Target: acetolactate synthase small subunit from *Tamilnaduibacter salinus*, MTEFGHQHRFHCIMQDEPAAMERLCQVVRVRGFRLEALAMGRDAGRLTLAFTATGQRSPAMLQSQLEKLISVESVTCAPPESARQTA
Starting design, an antibody Fv with VH and VL chains: VH: QVQLVQSGGEVKKPGASVKVSCKASGYTFTDHFISWVRQAPGQGLEWMGWIDPEDGDTNYEQKFQGRVTMTTDTSTGTAYMELRSLTSDDTAVYYCARNQEFYYGGGFSFVLLVWGQGTTVTVSS VL: DIQLTQSPDSLAVSLGERATINCKSSQSLYNSQTLLNELAWYQQKPGQPPKLLIYWAEFRQSGVPDRFSGSGSGTDFTLTISSLQAEDVAVYYCQQYSSEPLTFGGGTKVDIK

Predicted starting complex, target first:
């Protein structure tokens, strides 16, 4: 846990429209999360984003807010990762 | 809809070469790498390498270095894989697959998202 | 090269029951730049090419039923089919994309008991 809260991993599929990624990033920030890492792929007019954000608020709330964006087709949030599984 | 259609099966003798084609459609051909993967009868999957259709850059798995050549024809949206000096160990189904690349600040990674139907190559004396 | 070891080699599961497939990597698949694990799962039915199910260890590809889930991190990964259906009879492969060459596990054959 960082000073910004817990890490959450998200997967998002959205339309590849002007400013679509900027609007996603704005929602993340406005809802009190910090974007830590992002991987982006394009496929036939769609963006696929895998990103990690930290925050103290509910990740389900962030997911719900992202799903309201017109360009967003889907958002999922991965369950918390157990640190003991990787050693 | 993205689709990869491969050339038909081939029977070859040891020492010969084979060239498999993979016709891509439904996307901008130069936007994604093409990987080649093979599967020997009753065996698992073996990645052979990829080609970037944008500039012709390739990356071959070490086992195939010197025996494989991957090329593309961007005017037809077709990828090719040629495997030379065939032995019976090269008997397999050969797949092309379109990569889905993911870019981040330290590089990129990719998965094999769309697959061709496979091309059976049989090498027998 | 990164070796992937799948277990079991085969399993038989009654319809509607849980199937669990494990994949162990010889090296960590964690990417510190993305904070994600670079492992994919593929399904291959007889006479068909492989089909991508899961990537980044835990994210389902579009169109994959939610009975399929991936978990794990670092070197130990699991594919779970929560309620096996008849159409899930296939061979399942894990695959790492952390470093080239890309490598696959040896496969796990899933059958109906």
């Amino acid at each position: 846990m960082t000073e910004f809260g817990h890490q959450h991993r998200f997967h998002c599929i959205m339309q590849d429209e002007p400013a679509a990624m900027e609007r996603l990033c704005q929602v993340v920030r406005v809802r009190g999360f910090r974007l830590e890492a992002l991987a982006m792929g394009r496929d036939a007019g769609r963006l696929t984003l895998a990103f990690t954000a930290t925050g103290q608020r509910s990740p389900a709330m962030l997911q719900s807010q992202l799903e309201k964006l017109i360009s967003v087709e889907s958002v999922t949030c991965a369950p918390p990762e157990s640190a003991r599984q990787t050693a | 809809q993205v689709q990869l259609v491969q050339s038909g099966g081939e029977v070859k003798k040891p020492g010969a070469s084979v060239k498999v084609s993979c016709k891509a459609s439904g996307y901008t051909f130069t936007d994604h790498f093409i990987s080649w993967v093979r599967q020997a009868p009753g065996q698992g999957l073996e990645w052979m390498g990829w080609i970037d259709p944008e500039d012709g850059d390739t990356n071959y798995e070490q086992k195939f270095q010197g025996r494989v050549t991957m090329t593309t024809d961007t005017s037809t949206g077709t990828a090719y894989m040629e495997l030379r000096s065939l032995t019976s160990d090269d008997t397999a189904v050969y797949y092309c697959a379109r990569n889905q690349e993911f870019y981040y600040g330290g590089g990129f990674s990719f998965v094999l998202l769309v697959w061709g139907q496979g091309t059976t190559v049989t090498v027998s004396s | 090269d990164i070796q992937l070891t799948q277990s079991p080699d085969s399993l038989a599961v009654s319809l509607g029951e849980r199937a669990t497939i494990n994949c162990k990597s010889s090296q960590s698949l964690y990417n510190s730049q993305t904070l994600l694990n670079e492992l994919a799962w593929y399904q291959q039915k007889p006479g068909q090419p492989p089909k991508l199910l899961i990537y980044w260890a835990e994210f389902r590809q579009s169109g994959v039923p939610d009975r399929f889930s991936g978990s794990g991190s670092g070197t130990d990964f699991t594919l779970t089919i929560s309620s096996l259906q008849a159409e899930d009879v296939a061979v399942y492969y894990c695959q790492q994309y952390s470093s080239e060459p890309l490598t696959f596990g040896g496969g796990t054959k899933v059958d109906i008991k």

Everything said here about structure and binding comes from computer prediction, not from measurement.

## Variant 1: VH H32Q

The change replaced H32, in CDR-H1, with glutamine (residues are numbered sequentially along each chain). The modelled interface deteriorated. In the starting design, H32 made only marginal contact with target R42 and D43. Q32 formed a hydrogen bond to the backbone of R42, and VL gained contacts with target R84: a salt bridge from E58 and packing from S71. On paper that was more contact, not less, so the contacts do not explain the result. The starting design stayed the running best, with H32 in place.

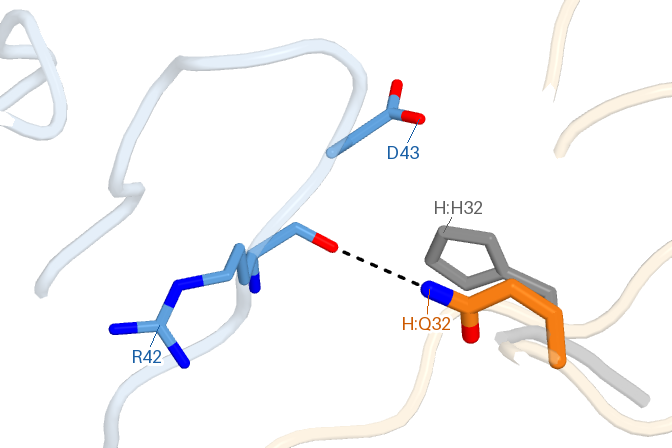
Close-up of VH H32Q with target R42 and D43 in blue; the old side chain is gray and the new one orange. Throughout, dashed lines are the polar contacts of just the one model drawn; a bond that most other predictions lack is treated as absent in the text.

## Variant 2: VH Q100E + VH F102L + VL L36W

This variant combined two changes in CDR-H3 with one in CDR-L1. The modelled interface deteriorated sharply. In the running best, the Q100 side chain hydrogen-bonded to the backbone of target R42, F102 packed against T48, and VL L36 packed against R9 and A50. The prediction did not settle on a reliable arrangement for the variant, so its new contacts could not be read. The much larger tryptophan may have been hard to fit where L36 had sat, but with three changes made together none could be singled out. All three were dropped.

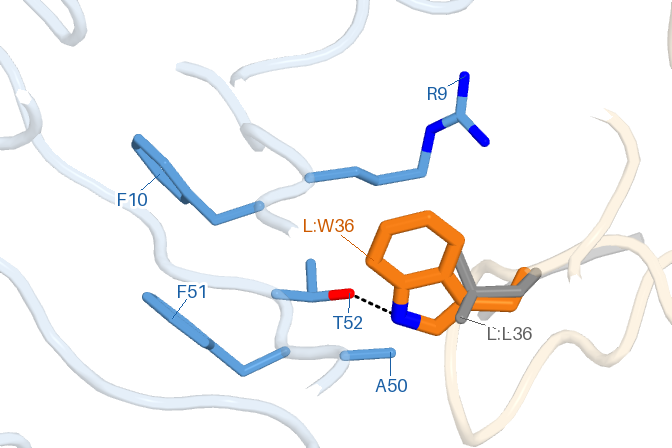
Close-up of VL L36W with target R9, F10, A50, F51 and T52.

## Variant 3: VH Y103G + VH L113Y + VL E58N

Two CDR-H3 positions and one in CDR-L2 changed together, and the modelled interface deteriorated sharply. G103 kept the backbone-to-backbone hydrogen bond with target M40 that Y103 had made, and position 113 stayed at the fringe of D43 with either residue. The clearest difference was at VL position 58. E58 had formed a salt bridge with R9 and packed against R9 and A78, whereas N58 kept only a slight contact with A78. New packing of VH F102 on M40 and a hydrogen bond from the backbone of VL L35 to R9 did not make up for it. Asparagine has no charge to pair with R9, which probably contributed, though the grouping leaves the shares unknown. The running best was unchanged.

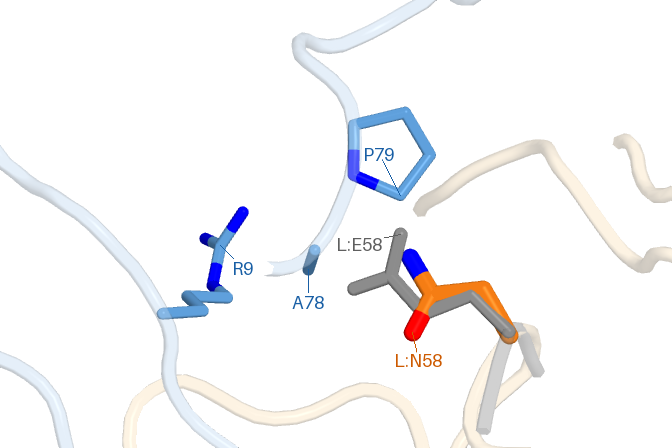
Close-up of VL E58N with target R9, A78 and P79.

## Variant 4: VH E101I + VH F102V + VL L35Y

Here two neighbouring CDR-H3 residues changed along with L35 in CDR-L1. The modelled interface again deteriorated sharply. Beforehand, E101 lay at the edge of target M40, G41 and R42, F102 packed against T48, and L35 packed against A37 and T52. No trustworthy placement emerged for the variant, so the fate of those contacts is unknown. Valine is smaller than phenylalanine and lacks its aromatic ring, so weaker packing at position 102 is one possible factor among three. None of the changes was kept.

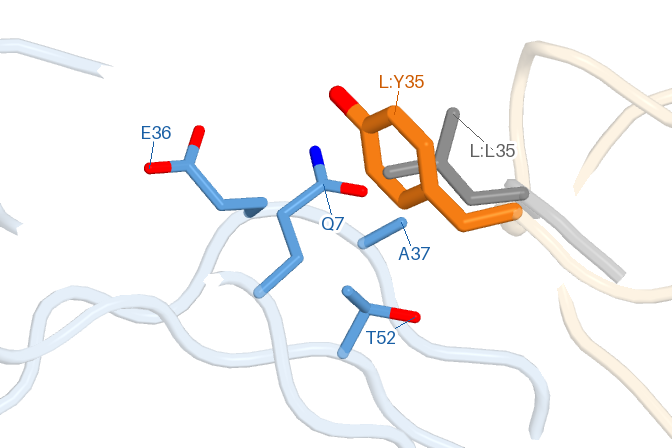
Close-up of VL L35Y, with the variant laid onto the earlier design's pose, and target Q7, E36, A37 and T52.

## Variant 5: VH D52N

This single change in CDR-H2 swapped an acidic side chain for a neutral one of similar size. The modelled interface improved. Neither D52 nor N52 held a steady contact with the target, so any benefit had to be indirect. The one recorded difference lay elsewhere in VH, where F102 now also packed against target M40. Removing a negative charge may have eased the surroundings of the loop, but the contacts do not establish that. D52N was carried forward, and the starting design plus this change became the running best.

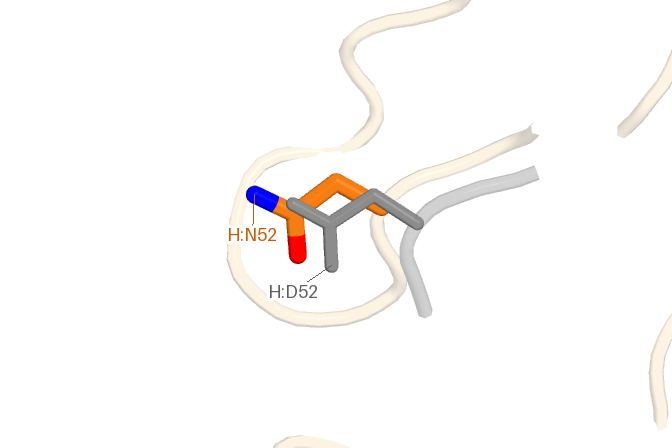
Close-up of VH D52N; no target residue lies close enough to be drawn.

## Variant 6: VH R98I + VH Y104F + VL Y55I

Two CDR-H3 changes were joined by one at a VL framework position, and the modelled interface deteriorated. R98 had formed a salt bridge with target D43; I98 made no steady contact. F104 still packed against A39, as Y104 had. At VL position 55, isoleucine kept its packing on H11 but lost the tyrosine's hydrogen bond to H11 and its packing on T48. VH F102 also lost its packing on M40 and G41. Small gains, a hydrogen bond from the backbone of VL T34 to T52 and packing of VL F59 on T76, did not offset this. Isoleucine cannot carry the charge that paired with D43, a likely contributor, although the variant did not separate it from the other changes. The running best kept R98, Y104 and Y55.

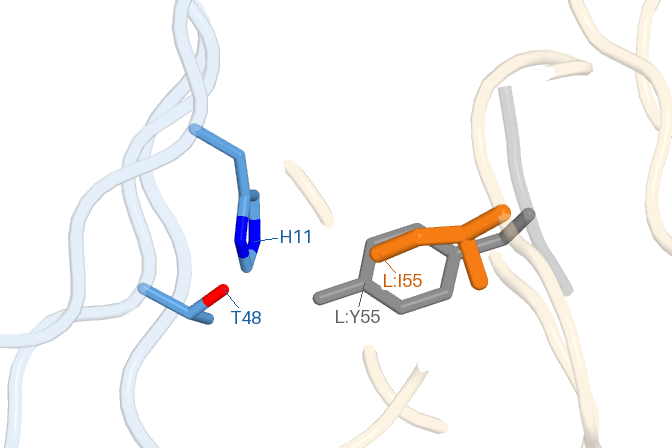
Close-up of VL Y55I with target H11 and T48.

## Variant 7: VL E38D

The change shortened an acidic side chain in CDR-L1 while keeping its charge. The modelled interface was essentially unchanged. Neither E38 nor D38 held a steady contact with the target, and no other contact was recorded as shifting. A conservative swap away from the interface would be expected to matter little, which fits. The change was not carried forward.

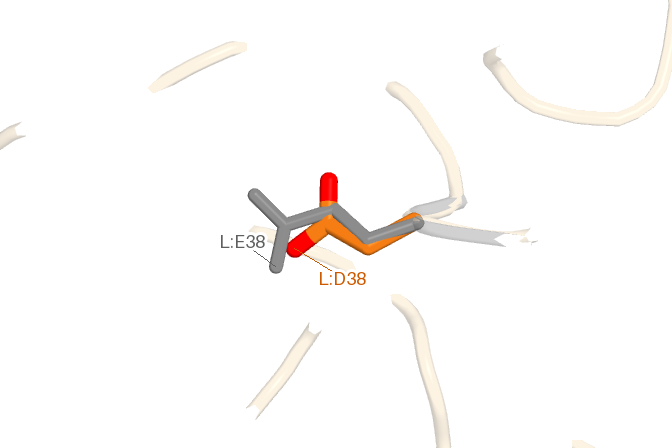
Close-up of VL E38D; no target residue lies close enough to be drawn.

## Variant 8: VH D55S

In CDR-H2, three positions along from the earlier D52N, an acidic residue became a small polar one. This left the modelled interface about where it was. Position 55 had no steady contact with the target before or after. Removing a negative charge from this loop therefore did not reliably help, so D52N should not be read as a general rule about charge in CDR-H2. D55 stayed in the running best.

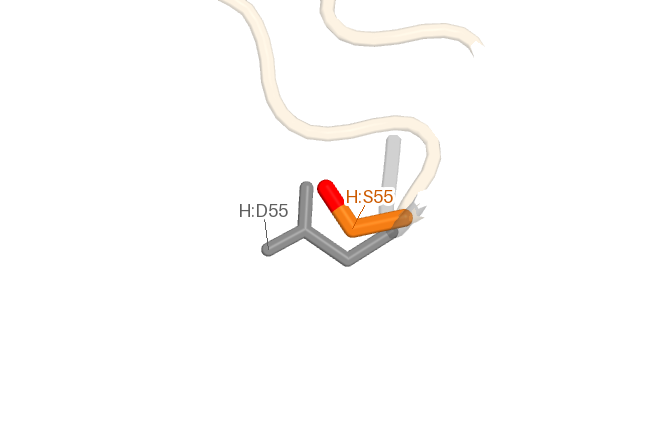
Close-up of VH D55S; no target residue lies close enough to be drawn.

## Variant 9: VH E101A + VL L35F + VL E58P

One CDR-H3 change was combined with one each in CDR-L1 and CDR-L2. The modelled interface deteriorated. A101 kept the same marginal contacts with target M40, G41 and R42 that E101 had. F35 reached further than L35, adding packing on Q7 and E36 to that on A37 and T52, and the backbone of VL T34 gained a hydrogen bond to T52. Against those gains, P58 lost the salt bridge with R9 and kept only a slight contact with A78. Proline's lack of charge may have cost more than the extra aromatic surface returned, but the three changes were not tested apart. The running best did not change.

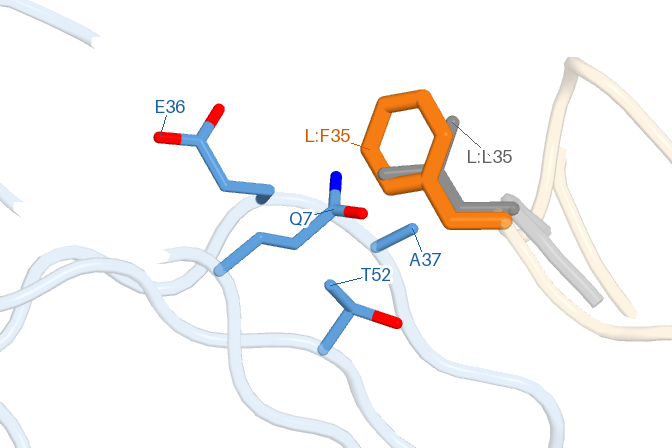
Close-up of VL L35F with target Q7, E36, A37 and T52.

## Variant 10: VH F110Y + VL L35R + VL Q61Y

This variant changed one residue in each of CDR-H3, CDR-L1 and CDR-L2. The modelled interface improved. At VL position 35, the leucine's packing on target A37 and T52 gave way to a salt bridge with E36, packing on that same residue and a hydrogen bond to Q7. Y61 came slightly into contact with D43, where Q61 had made no steady contact, and VL W56 added packing on T48. VH position 110 stayed clear of the target. Arginine's positive charge suits the acidic E36, so L35R is the most readable contributor, but the improvement belongs to the three changes as a group. All three were carried forward and joined D52N in the running best.

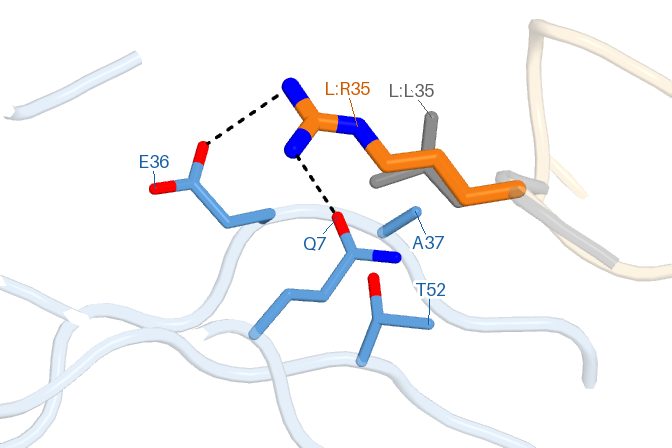
Close-up of VL L35R with target Q7, E36, A37 and T52.

## Variant 11: VL Q33V + VL W56V + VL E58Y

All three changes fell in VL, one in CDR-L1 and two in CDR-L2. The modelled interface deteriorated sharply. V33 stayed at the edge of target A37, much as Q33 had. W56 had packed against H11, T48 and A50, while V56 held no steady contact. Y58 still packed against R9 and A78 but could not form the salt bridge that E58 had made with R9. VH F102 also lost its packing on M40 and G41, and a new hydrogen bond from the backbone of VL R35 to R9 did not compensate. The loss of a large aromatic surface and of a charge pair both plausibly mattered, in proportions this variant cannot reveal. W56 and E58 were retained.

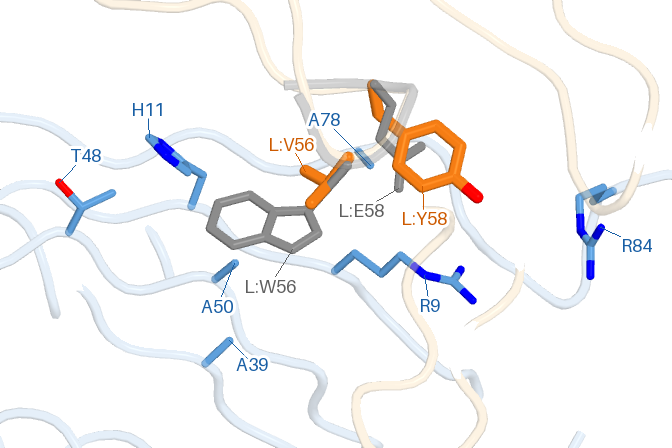
Close-up of VL E58Y and VL W56V with target R9, H11, A39, T48, A50, A78 and R84.

## Variant 12: VH R98N

This was a lone change in CDR-H3, and the modelled interface deteriorated sharply. R98 had formed a salt bridge with target D43; N98 held no steady contact. VL W56 shifted too, losing its packing on H11 and T48 and gaining packing on A39. Asparagine is polar but uncharged, so the lost attraction to acidic D43 is the likeliest reason. With nothing else altered, the predicted loss could be assigned to this change. R98 stayed in the running best.

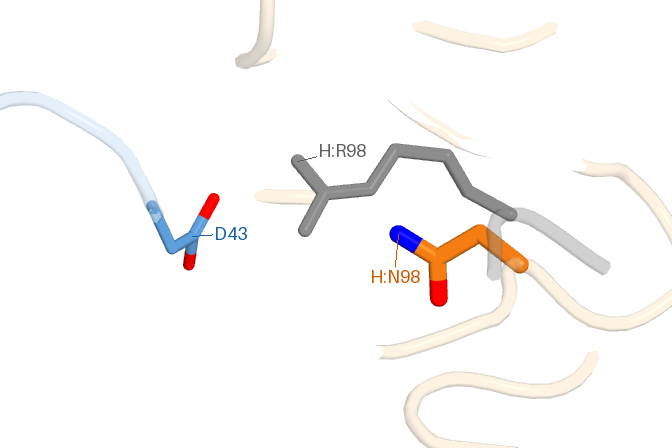
Close-up of VH R98N with target D43.

## Variant 13: VH F33G + VL L29V + VL T34S

One CDR-H1 change and two CDR-L1 changes were made together. The modelled interface held about level. Neither VH position 33 nor VL position 29 had a steady contact with the target before or after. S34 kept the light contacts of T34 with target A37, A39 and T52, and VL R35 gained packing on A37. Serine is small and polar like threonine, which fits the lack of effect there. None of the three was carried forward.

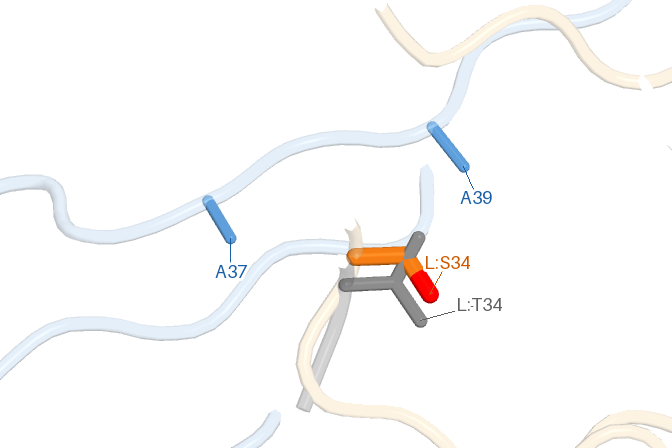
Close-up of VL T34S with target A37 and A39.

## Variant 14: VH E101V + VH Y103G + VL L36F

Two CDR-H3 changes accompanied one in CDR-L1, and the modelled interface deteriorated sharply. In the running best, E101 sat at the edge of target M40, G41 and R42, Y103 shared a backbone-to-backbone hydrogen bond with M40, and VL L36 packed against R9 and A50. The variant gave no dependable pose, so nothing can be said about which contacts survived. Phenylalanine's extra bulk at position 36 could have been a difficulty, but that remains a guess within a group of three. The running best stood.

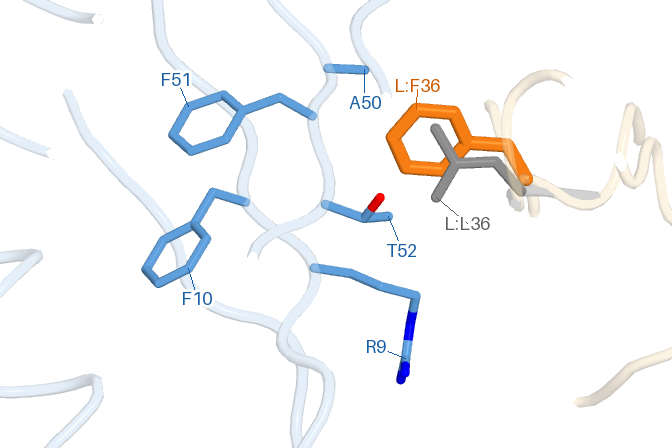
Close-up of VL L36F, with the variant laid onto the earlier design's pose, and target R9, F10, A50, F51 and T52.

## Variant 15: VL T34E

A single change in CDR-L1 put a longer, acidic side chain where a small one had been. The modelled interface deteriorated sharply. T34 had lightly touched target A37, A39 and T52; E34 touched these and L38, no more firmly. Losses appeared around it: VH F102 no longer packed on M40, VL L36 on R9, or VL E58 on A78. VL W56 gained packing on A39. A charged side chain among mostly nonpolar neighbours is a plausible cause. T34 was kept.

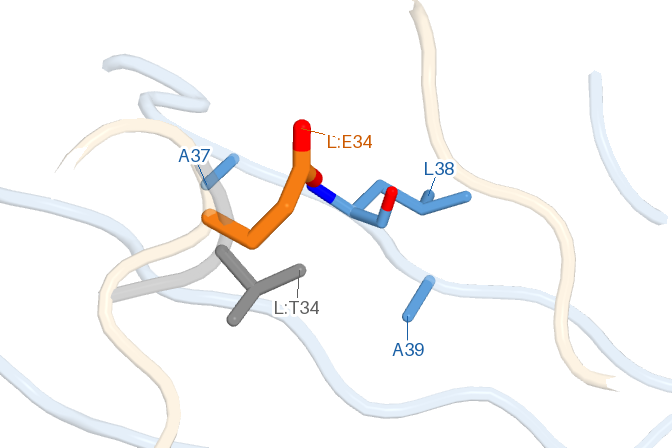
Close-up of VL T34E with target A37, L38 and A39.

## Variant 16: VL Y61W

This change exchanged one aromatic residue in CDR-L2 for a larger one. The modelled interface deteriorated. W61 grazed target T48 as well as D43, the only residue Y61 had reached. Meanwhile VL W56 lost its packing on H11 and T48 and gained packing on A39, the same shift seen with R98N. The added bulk may have disturbed W56. Y61 remained in the running best.

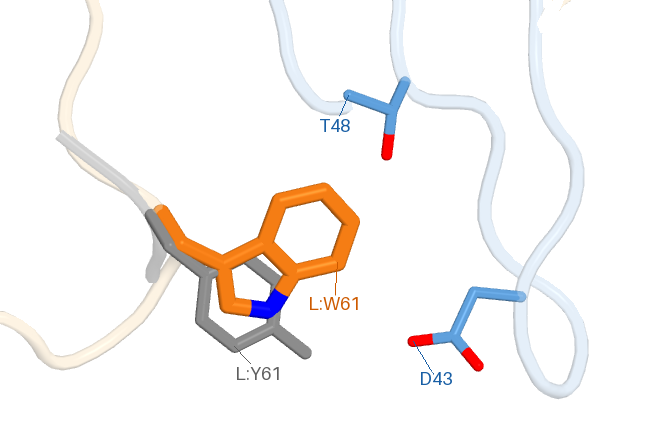
Close-up of VL Y61W with target D43 and T48.

## Final design

The overall best was the design reached in variant 10: the starting antibody with VH D52N, VH F110Y, VL L35R and VL Q61Y. Its modelled interface was much improved over the start, and its pose was predicted with confidence.

Final design, VH and VL: VH: QVQLVQSGGEVKKPGASVKVSCKASGYTFTDHFISWVRQAPGQGLEWMGWINPEDGDTNYEQKFQGRVTMTTDTSTGTAYMELRSLTSDDTAVYYCARNQEFYYGGGFSYVLLVWGQGTTVTVSS VL: DIQLTQSPDSLAVSLGERATINCKSSQSLYNSQTRLNELAWYQQKPGQPPKLLIYWAEFRYSGVPDRFSGSGSGTDFTLTISSLQAEDVAVYYCQQYSSEPLTFGGGTKVDIK

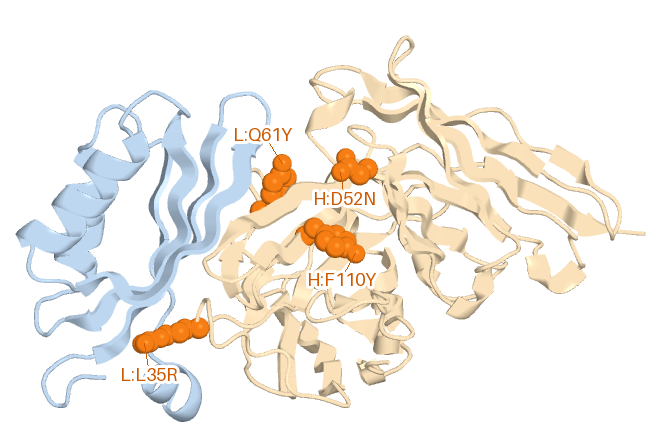
The whole final complex, with the target pale blue, the binder pale orange and the side chains that differ from the start shown as orange spheres.

## What this target wants from a binder

The predictions favor matching charge to charge. VH R98 should stay positively charged to pair with target D43: asparagine alone was sharply worse, and isoleucine also fell short in a group. VL E58 should stay acidic to pair with R9. Asparagine, proline and tyrosine all lost that salt bridge in variants that deteriorated, though always alongside other changes. Arginine at VL 35 offers a third pairing, with E36, and is favored over leucine with the caution that it arrived with two other changes.

Between these charges, the predictions favor well-fitted packing. VL W56 supplies a broad aromatic surface over H11, T48 and A50, and VH F102 covers M40, G41 and T48. Smaller replacements at either position appeared only in groups that did sharply worse. VL L36, against R9 and A50, is best left as leucine, since neither larger aromatic gave a reliable pose, again in groups. VL Y55 is worth keeping for its hydrogen bond to H11, and VH Q100 for its bond to the backbone of R42, though neither was tested alone.

The main things to avoid are an acidic side chain at VL 34, where a small one is favored, and tryptophan at VL 61, where tyrosine is preferred. Extra contacts are no guarantee: VH H32Q gained several and still looked worse. Nor must a useful change touch the target, as VH D52N showed for reasons the contacts leave open.